# Nanobody design against a Novosphingobium PilZ domain-containing protein

Target sequence: MTTGRRGNGRLHVRLPARLVTHTATRQVVLSDLSCNGARVLMHEPLAIGCEVVLEWDRFDAFGTVVWCHADRSGIAFIDPVEKAVLIATRALDDRARLPQDRELVRQVAKRWVEGSARL

Starting nanobody: DVQLVESGGGLVQPGGSLRLSCAASGDLGRIALEGWYRQAPGKQRELVATISRDGSTNYADSVKGRFTISRDNAKNTVYLQMNSLRPEDTAVYYCNAKFVDDDYDIFSYWGQGTLVTVSS

Predicted structure:
């Protein structure tokens, strides 16, 4: 008896996020989110097996990097993320859909790095 | 799909040792992360240890220095060596595998569990 299933709750988003490790914090773009994992875009990949906390908006999730392909990486969550978090993340993405999504994402990520108040 | 079968649980006195085994079968090439979780009566399931495809290991703070996760690739088996057992380690222990499919979707497969009881 298997409990494995394809997730039908995979969100395709474009939101600023951070990957926090024991040694560093990386600014990334969250591109996909499901209860079991996330896909992120980042310039310099982390090693497969690396434990990370993925942070976006007011949410976080603990996981492990399980695949890397080009500038995309997959994170498997140790514990599933709740549906309410997926619903809220969809709402965040709906508000972030502006003509210059790339620039907006970069500006929000810069704010997180600097720790500044929003202007 | 992947199937996982745990074994090695039992009754042991505080300070004792047990070794749990998790034999895996199925599409083993797509397993990206393996681990042990435990669930005590009335509590939520919690992570104990993980081992990634590249051999990196991680442990919950409560078991560091006492438990060791390892993998025998020839037998497709993951082990949890549990030393210096304490009553609070009493739980059903579950083997877990994280699977990545062709679309890069991530799934979890679980064993049925093996009971570990630590009692004086």
């Amino acid at each position: 008896m298997t409990t494995g299933r394809r997730g039908n709750g995979r969100l395709h988003v474009r939101l600023p996020a951070r990957l926090v490790t024991h040694t560093a914090t990386r600014q990334v773009v969250l591109s996909d989110l499901s209860c079991n994992g996330a896909r992120v875009l980042m310039h310099e990949p982390l090693a497969i097996g690396c434990e990370v906390v993925l942070e976006w908006d007011r949410f976080d999730a603990f996981g492990t990097v399980v695949w890397c392909h080009a500038d995309r990486s997959g994170i498997a969550f140790i514990d599933p993320v709740e549906k309410a978090v997926l619903i809220a993340t969809r709402a965040l993405d709906d508000r972030a859909r502006l003509p210059q999504d790339r620039e907006l994402v970069r500006q929000v990520a810069k704010r997180w790095v600097e720790g500044s108040a929003r202007l | 799909d992947v199937q996982l079968v745990e074994s090695g649980g039992g009754l042991v006195q505080p300070g004792g040792s047990l070794r749990l085994s998790c034999a895996a079968s199925g599409d083993l090439g797509r397993i990206a992360l393996e681990g042990w979780y435990r669930q005590a009566p009335g509590k939520q399931r919690e992570l104990v240890a993980t081992i990634s495809r590249d051999g990196s290991t991680n442990y919950a703070d409560s078991v560091k220095g006492r438990f060791t996760i390892s993998r025998d690739n020839a037998k497709n088996t993951v082990y949890l060596q549990m030393n210096s057992l304490r009553p609070e380690d009493t739980a059903v222990y579950y083997c877990n595998a994280k699977f990545v499919d062709d679309d890069y979707d991530i799934f979890s497969y679980w064993g049925q569990g093996t009971l570990v009881t630590v009692s004086s």

## The site

The target is a PilZ domain-containing protein from Novosphingobium. The site spans strands carrying target E51, T64 to W67, H69, A76 and F77, bordered by loop residues N36, I48 and I78 and an arginine-rich N-terminal stretch that includes R5, R6 and R10.

In the starting nanobody, CDR1 rests on target T64 and V66, CDR2 meets target E51, and framework residues Y37 and L47 lie against target I78. CDR3 reaches from target W67 and A76 to the N-terminal stretch. Numbering is sequential along each chain, with no antibody scheme applied.

Nothing here has been tested at the bench: structures and effects on binding are all computed. Each design makes changes to the best nanobody so far, called the parent, and is compared with it.

## CDR3 and the strand face

Design 1 makes K98V and S108V in CDR3 and ranks better than the start. K98 lies against target A76 and hydrogen bonds to the F77 backbone; valine gives up that bond and covers both V66 and A76. Position 108 moves from grazing target T3 and G4 to grazing N36, A76 and F77.

The nanobody also shifts. Its L33 trades target T64 for G49 and V66, its L47 trades target I78 for E51, and its Y37 loses a hydrogen bond to the target I78 backbone. A compact nonpolar residue plausibly suits this hydrophobic patch better than lysine, though neither change is tested alone. Both are carried forward.

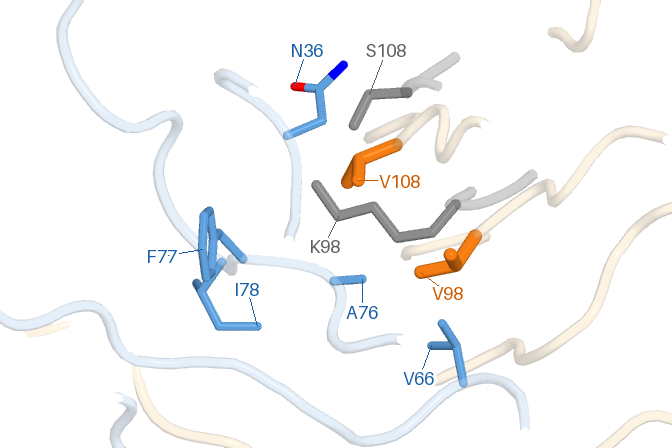
K98V and S108V beside target N36, V66, A76 and F77, with old side chains gray, new ones orange and target residues blue. Only one of the repeated predictions is pictured each time, with dashes for its possible hydrogen bonds; the description keeps to bonds found in a majority of the models.

Design 2, with V100D and I106V in CDR3, ranks far worse. I106 contacts target N36, V66 and A76 and makes a backbone hydrogen bond to N36, whereas the shorter valine keeps only A76. D100 still meets target W67, but puts a charge against an aromatic ring. Either could be costly, and new contacts elsewhere do not compensate.

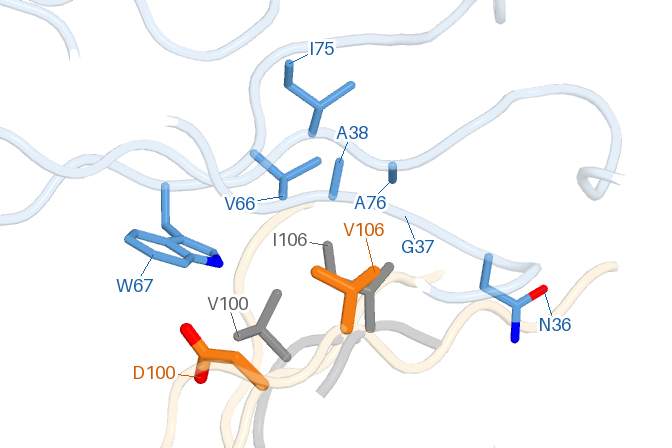
I106V and V100D with target N36, V66, W67 and A76.

The CDR3 changes D103S and I106L, in design 3, are predicted to impair binding. S103 keeps the backbone hydrogen bond to target R10 and adds one to R39. Leucine retains the bond to target N36 but no longer packs against it, and binder V100 comes away from target W67. The branching of isoleucine may fit this spot more closely.

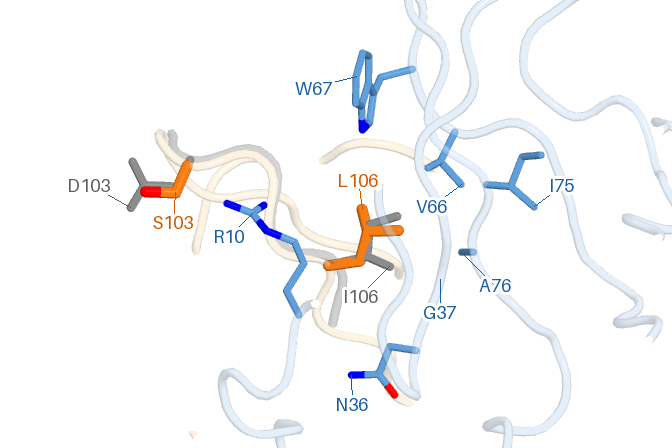
I106L and D103S with target R10, N36, V66 and A76.

Design 4 pairs G29S in CDR1 with F107Y in CDR3 and ranks about level with the parent, which stays. Position 29 has no stable target contact in either form. F107 lies along target R6, while tyrosine only brushes R6 and N36, so that packing appears to contribute little.

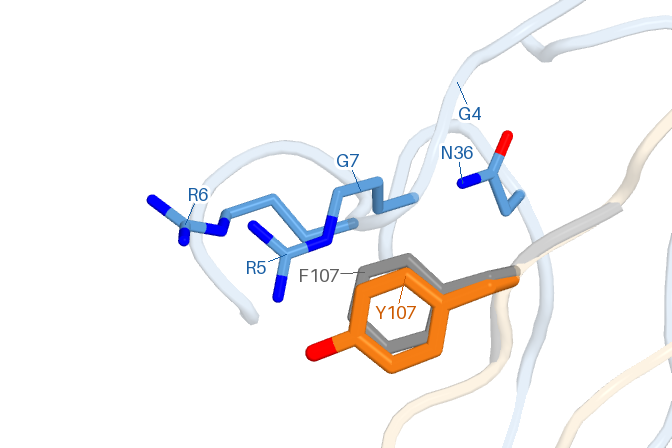
F107Y near target R5, R6 and N36.

With S52T in CDR2 and V108T in CDR3, design 5 ranks worse. Position 52 stays on target I48. Threonine at 108, similar to valine in shape but more polar, retains only a light touch on target A76. Binder Y104 gains target H69, but binder I106 loses its packing on target N36, a possible source of the decline.

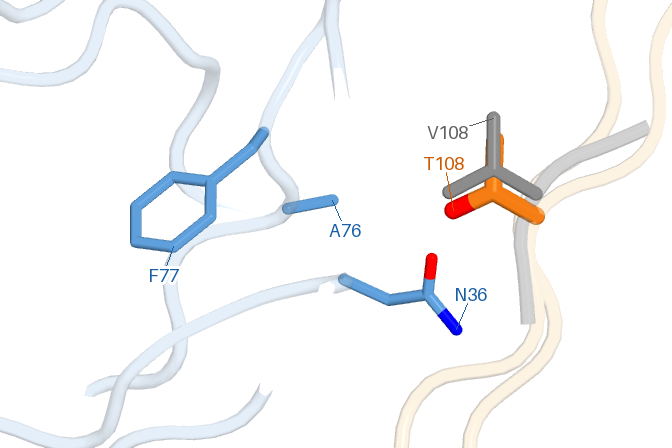
V108T beside target N36, A76 and F77.

## Contacts around target G49 and W67

Design 6 combines L33G in CDR1 with Y104F in CDR3 and is predicted to diminish binding sharply. It yields no reliable pose, so only the parent's contacts offer clues: L33 bridges target G49 and V66, and Y104 lies on target W67. Glycine removes a whole hydrophobic side chain and phenylalanine only a hydroxyl, but their effects cannot be separated.

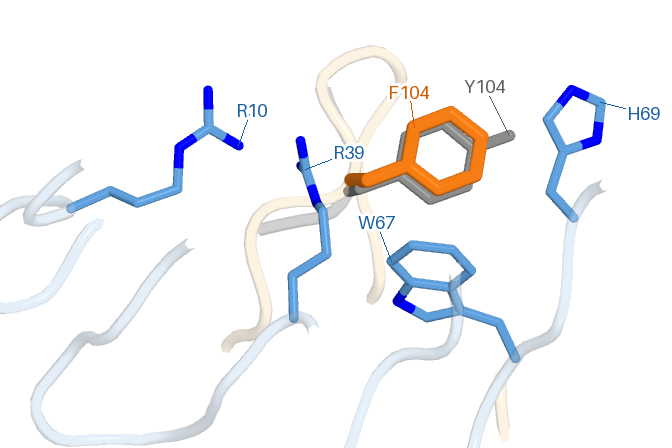
Y104F near target R10, W67 and H69.

Design 7 carries S52I and N58S in CDR2 with D101A and I106L in CDR3, and ranks far worse. Its placement on the target is uncertain. In the parent, S52 sits against target I48 and I106 against target N36, V66 and A76, while binder N58 and D101 make only glancing contact. Extra bulk at 52 or the altered shape at 106 could be responsible.

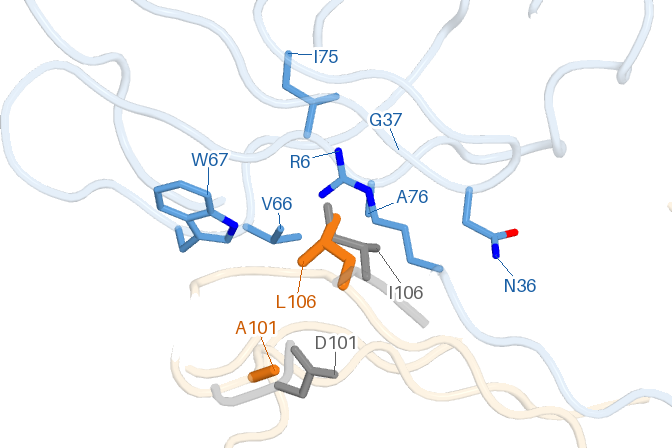
I106L and D101A with target R6, N36, V66 and A76.

## The target's N-terminal stretch and the nanobody's outer positions

A large predicted loss of binding follows N58L in CDR2 and D103Y, D105G and F107M in CDR3, which make up design 8. Glycine removes the salt bridge from binder D105 to target R10 and may loosen the loop. In a shifted pose, position 107 leaves target R6 and binder Y104 leaves target W67. New packing, including L58 on target G49 and Y103 on target N8, does not make up the difference.

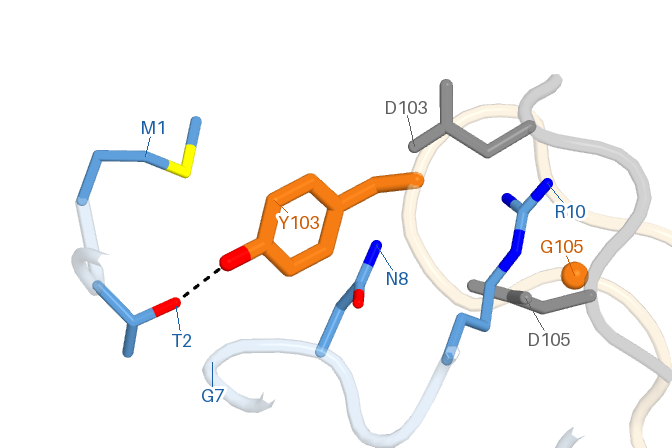
D103Y and D105G near target N8 and R10, with the old binder laid onto the new pose.

Design 9 brings G29S and I31V in CDR1 together with D105N and F107M in CDR3, and is predicted to boost binding. Neither CDR1 position holds a target contact before or after. N105 replaces the salt bridge to target R10 with a hydrogen bond, suggesting that a neutral polar partner is enough. Position 107 moves from target R6 to R5, where flexible methionine may follow the arginine's aliphatic stem. No single change can be credited, and all four pass into the new parent.

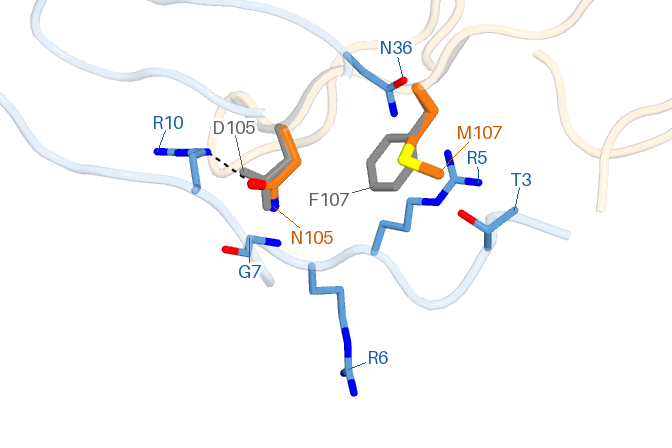
F107M and D105N with target R5, R6 and R10.

R30L in CDR1 and S56G in CDR2 leave the ranking of design 10 essentially unchanged. Neither position engages the target consistently with either residue, which probably explains the tolerance. The changes are not kept.

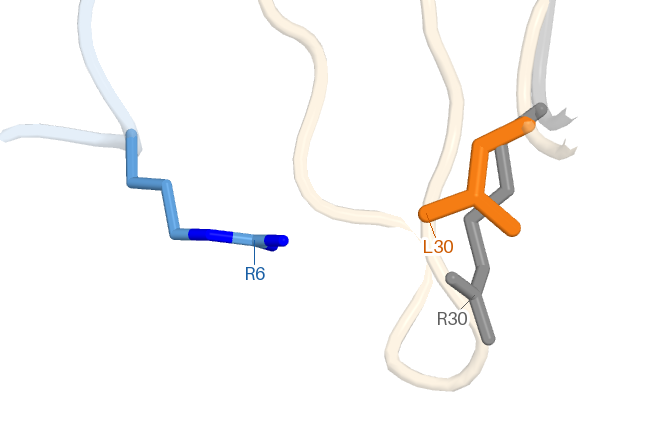
R30L shown with target R6.

Design 11 combines S56G with M107Y and ranks about the same as the parent. Position 56 still has no lasting contact. Tyrosine gives up methionine's packing on target R5 and just skims N36, so the R5 contact seems dispensable. The parent stays.

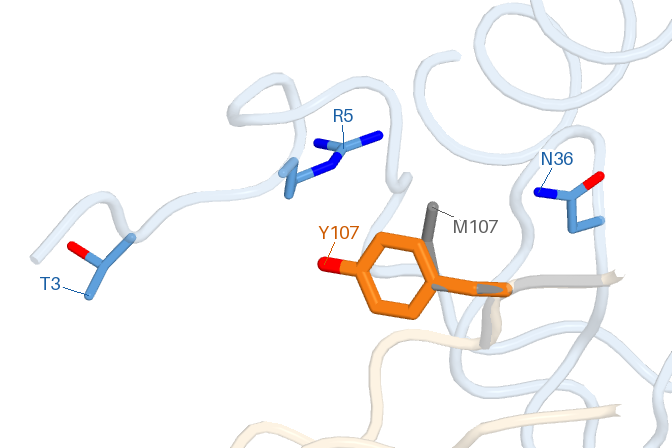
M107Y near target T3, R5 and N36.

## The patch at target V66 and A76, and its rim

Design 12 makes L33T in CDR1 and V98P, V108I and Y109D in CDR3; it ranks far worse. No dependable pose emerges. In the parent, L33 and V98 both cover target V66, while V108 and Y109 touch the target only lightly. Threonine offers less nonpolar surface, and proline removes a backbone hydrogen bond donor at the base of CDR3, so both packing and loop shape may suffer.

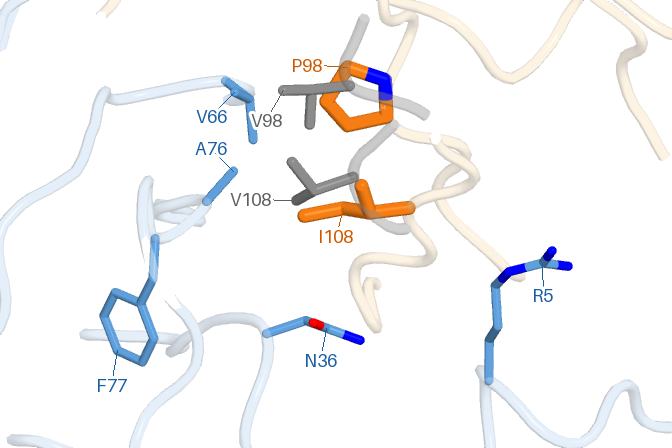
V108I and V98P with target N36, V66, A76 and F77.

V98A, D102S, M107Y and V108T, all in CDR3, are predicted to diminish binding in design 13. Alanine scarcely reaches target V66 and A76, which valine covers, and binder I106 loses its packing on target N36 while gaining G74. Position 107 leaves target R5, binder 108 remains marginal, and binder 102 has no stable contact either way. Thinner hydrophobic packing is a reasonable explanation.

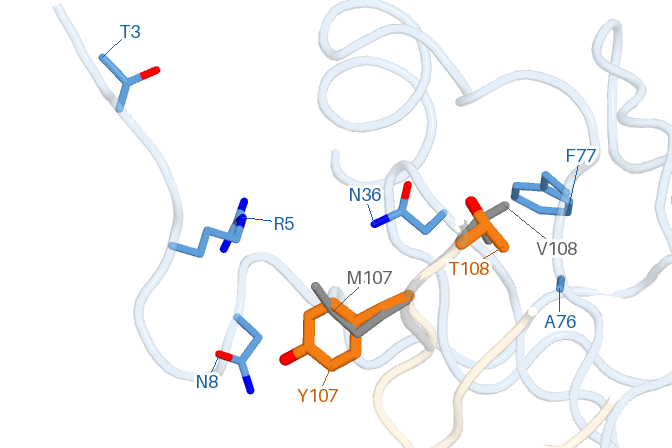
V108T and M107Y with target R5, N36, A76 and F77.

Design 14 joins R30L to M107Y, with little predicted effect on binding, and is not kept. Position 30 remains unengaged, and tyrosine exchanges packing on target R5 for a faint touch on N8 and N36. Every pairing of R30L, S56G and M107Y ranks near the parent, suggesting that each is roughly neutral.

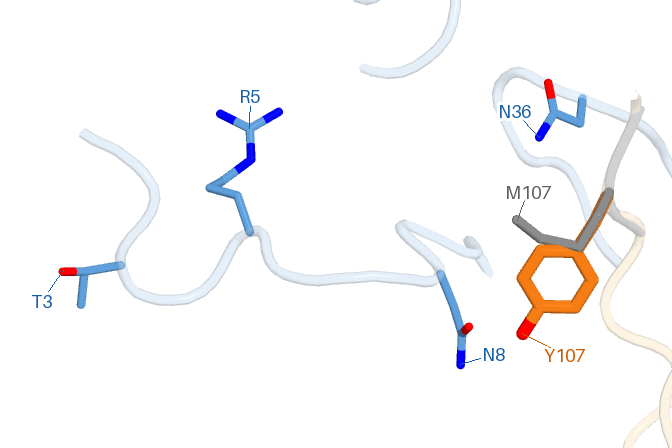
M107Y beside target R5, N8 and N36.

## The flanks of the strand face

In design 15, T50I in CDR2 and Y104H, N105S and M107V in CDR3 are predicted to impair binding severely. The parent's Y104 lies against target W67 and H69 and hydrogen bonds to H69; the smaller histidine keeps only W67. S105 still bonds to target R10, V107 only grazes target R5 and nearby residues, and I50 settles on target G49 as binder L33 leaves it. Framework W110 also loses target I78. The shorter reach at 104 may matter, but the losses are spread across the interface.

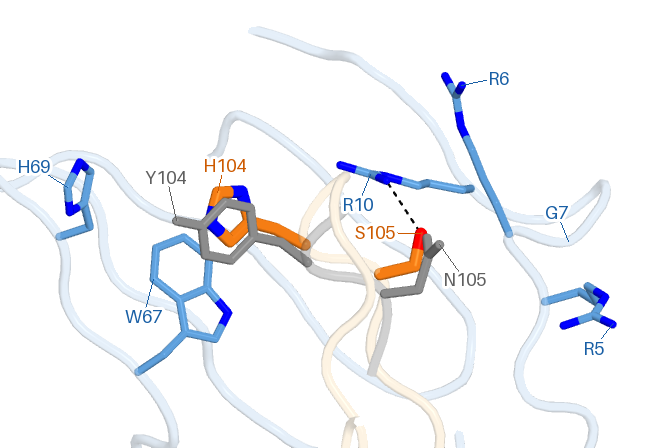
Y104H and N105S with target R10, W67 and H69.

Design 16 introduces L33R in CDR1 and V108K in CDR3 and ranks far worse. Arginine abandons target G49 and V66 to hydrogen bond with T64 and the backbone of A76 and F77. Lysine reaches target N36 and also bonds to the F77 backbone. The nanobody shifts, taking its V98 off target V66 and its W110 off target I78, although other binder residues move onto both. The added bonds probably cannot repay the cost of placing two charges on a largely nonpolar surface.

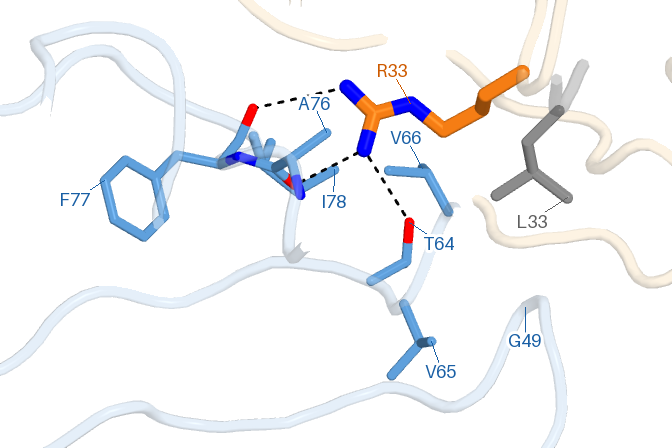
L33R with target G49, T64, V66, A76 and F77.

A32R in CDR1, T50N in CDR2, and V108N and Y109H in CDR3 leave design 17 roughly tied with the parent. The pose moves, and binder N50, N58 and N108 hydrogen bond to the target backbone at G49, I48 and F77, respectively. Position 32 stays peripheral, and 109 loses its faint contact. The new bonds may merely replace ones made with water. Nothing is carried forward, but position 108 can evidently be polar in this setting.

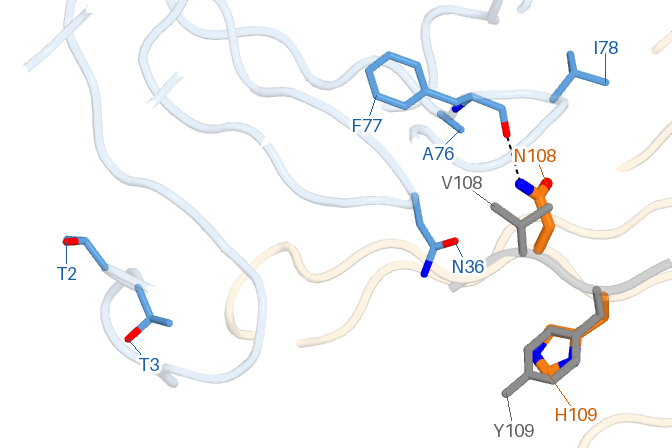
V108N and Y109H near target T2, T3, A76 and F77.

## CDR3 along target R10, N36 and H69

Design 18, with S52N in CDR2 and D103M, N105G and I106L in CDR3, ranks far worse. The complex is too uncertain for new contacts to be read. The changes affect both residues that hydrogen bond to target R10 in the parent, along with those resting on target I48 and N36. Leucine at 106 and glycine at 105 again accompany a decline, though neither is isolated.

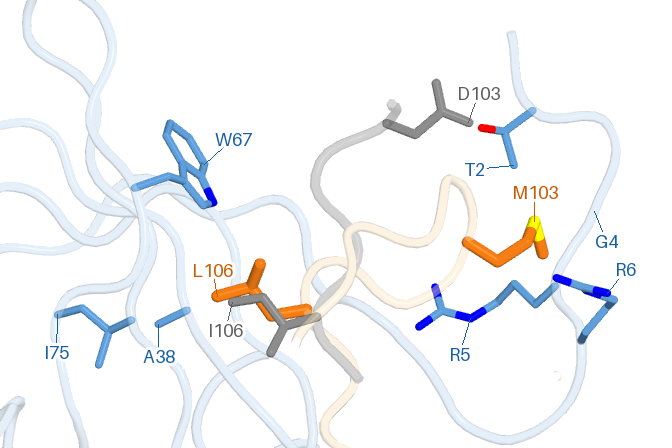
I106L and D103M with target R5, R6, W67 and I75.

G26W in CDR1 and V98L, Y104L and V108Q in CDR3 are predicted to diminish binding greatly in design 19, which has no trustworthy pose. In the parent, G26 has no stable contact and V108 only a slight one. Leucine at 104 lacks the ring and hydroxyl that tyrosine presents to target W67 and H69, and leucine at 98 may be too large for the space over target V66 and A76.

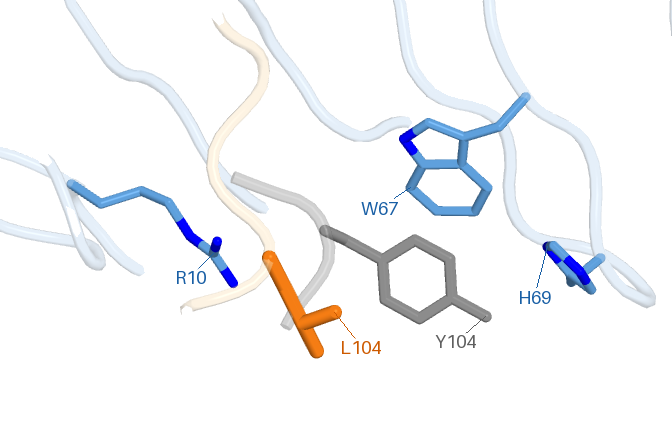
Y104L near target R10, W67 and H69, with the variant laid onto the parent's pose.

## The whole interface

The best overall is design 9, which carries G29S, I31V, K98V, D105N, F107M and S108V. It ranks far better than the start, and its interface is predicted with confidence.

Final nanobody: DVQLVESGGGLVQPGGSLRLSCAASGDLSRVALEGWYRQAPGKQRELVATISRDGSTNYADSVKGRFTISRDNAKNTVYLQMNSLRPEDTAVYYCNAVFVDDDYNIMVYWGQGTLVTVSS

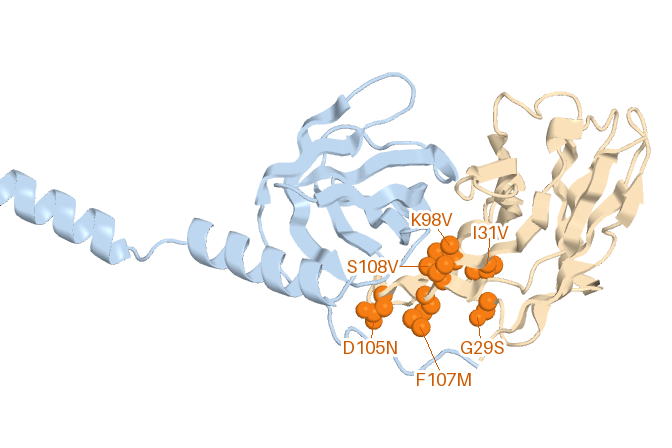
The final complex, with the target pale blue, the binder pale orange and side chains that differ from the start as orange spheres.

The predictions favor a closely fitted aliphatic center: binder L33 on target G49 and V66, V98 on target V66 and A76, V100 on target V66 and W67, and I106 on target N36, V66 and A76, with its backbone bonded to N36. Because the changes come in groups, these preferences are inferred from patterns across designs.

Around that center, they favor tyrosine at 104 against target W67 and H69, and hydrogen bonds to target R10 from the backbone of 103 and a polar side chain such as asparagine at 105. The small binder S52 rests on target I48, and binder N58 bonds to the target G49 backbone. In the framework, Y37 and W110 cover target I78, and L47 meets target E51. Binder positions 30 and 56 appear tolerant, 107 accepts methionine or tyrosine, and 108 accommodates valine or, in one setting, asparagine.

The predictions weigh against charge at binder 33 or 100, a smaller residue at 33, alanine, proline or leucine at 98, larger residues at 52, replacing Y104, glycine at 105, and even conservative substitutes for I106. Extra hydrogen bonds bring no predicted gain when they come at the expense of the hydrophobic center.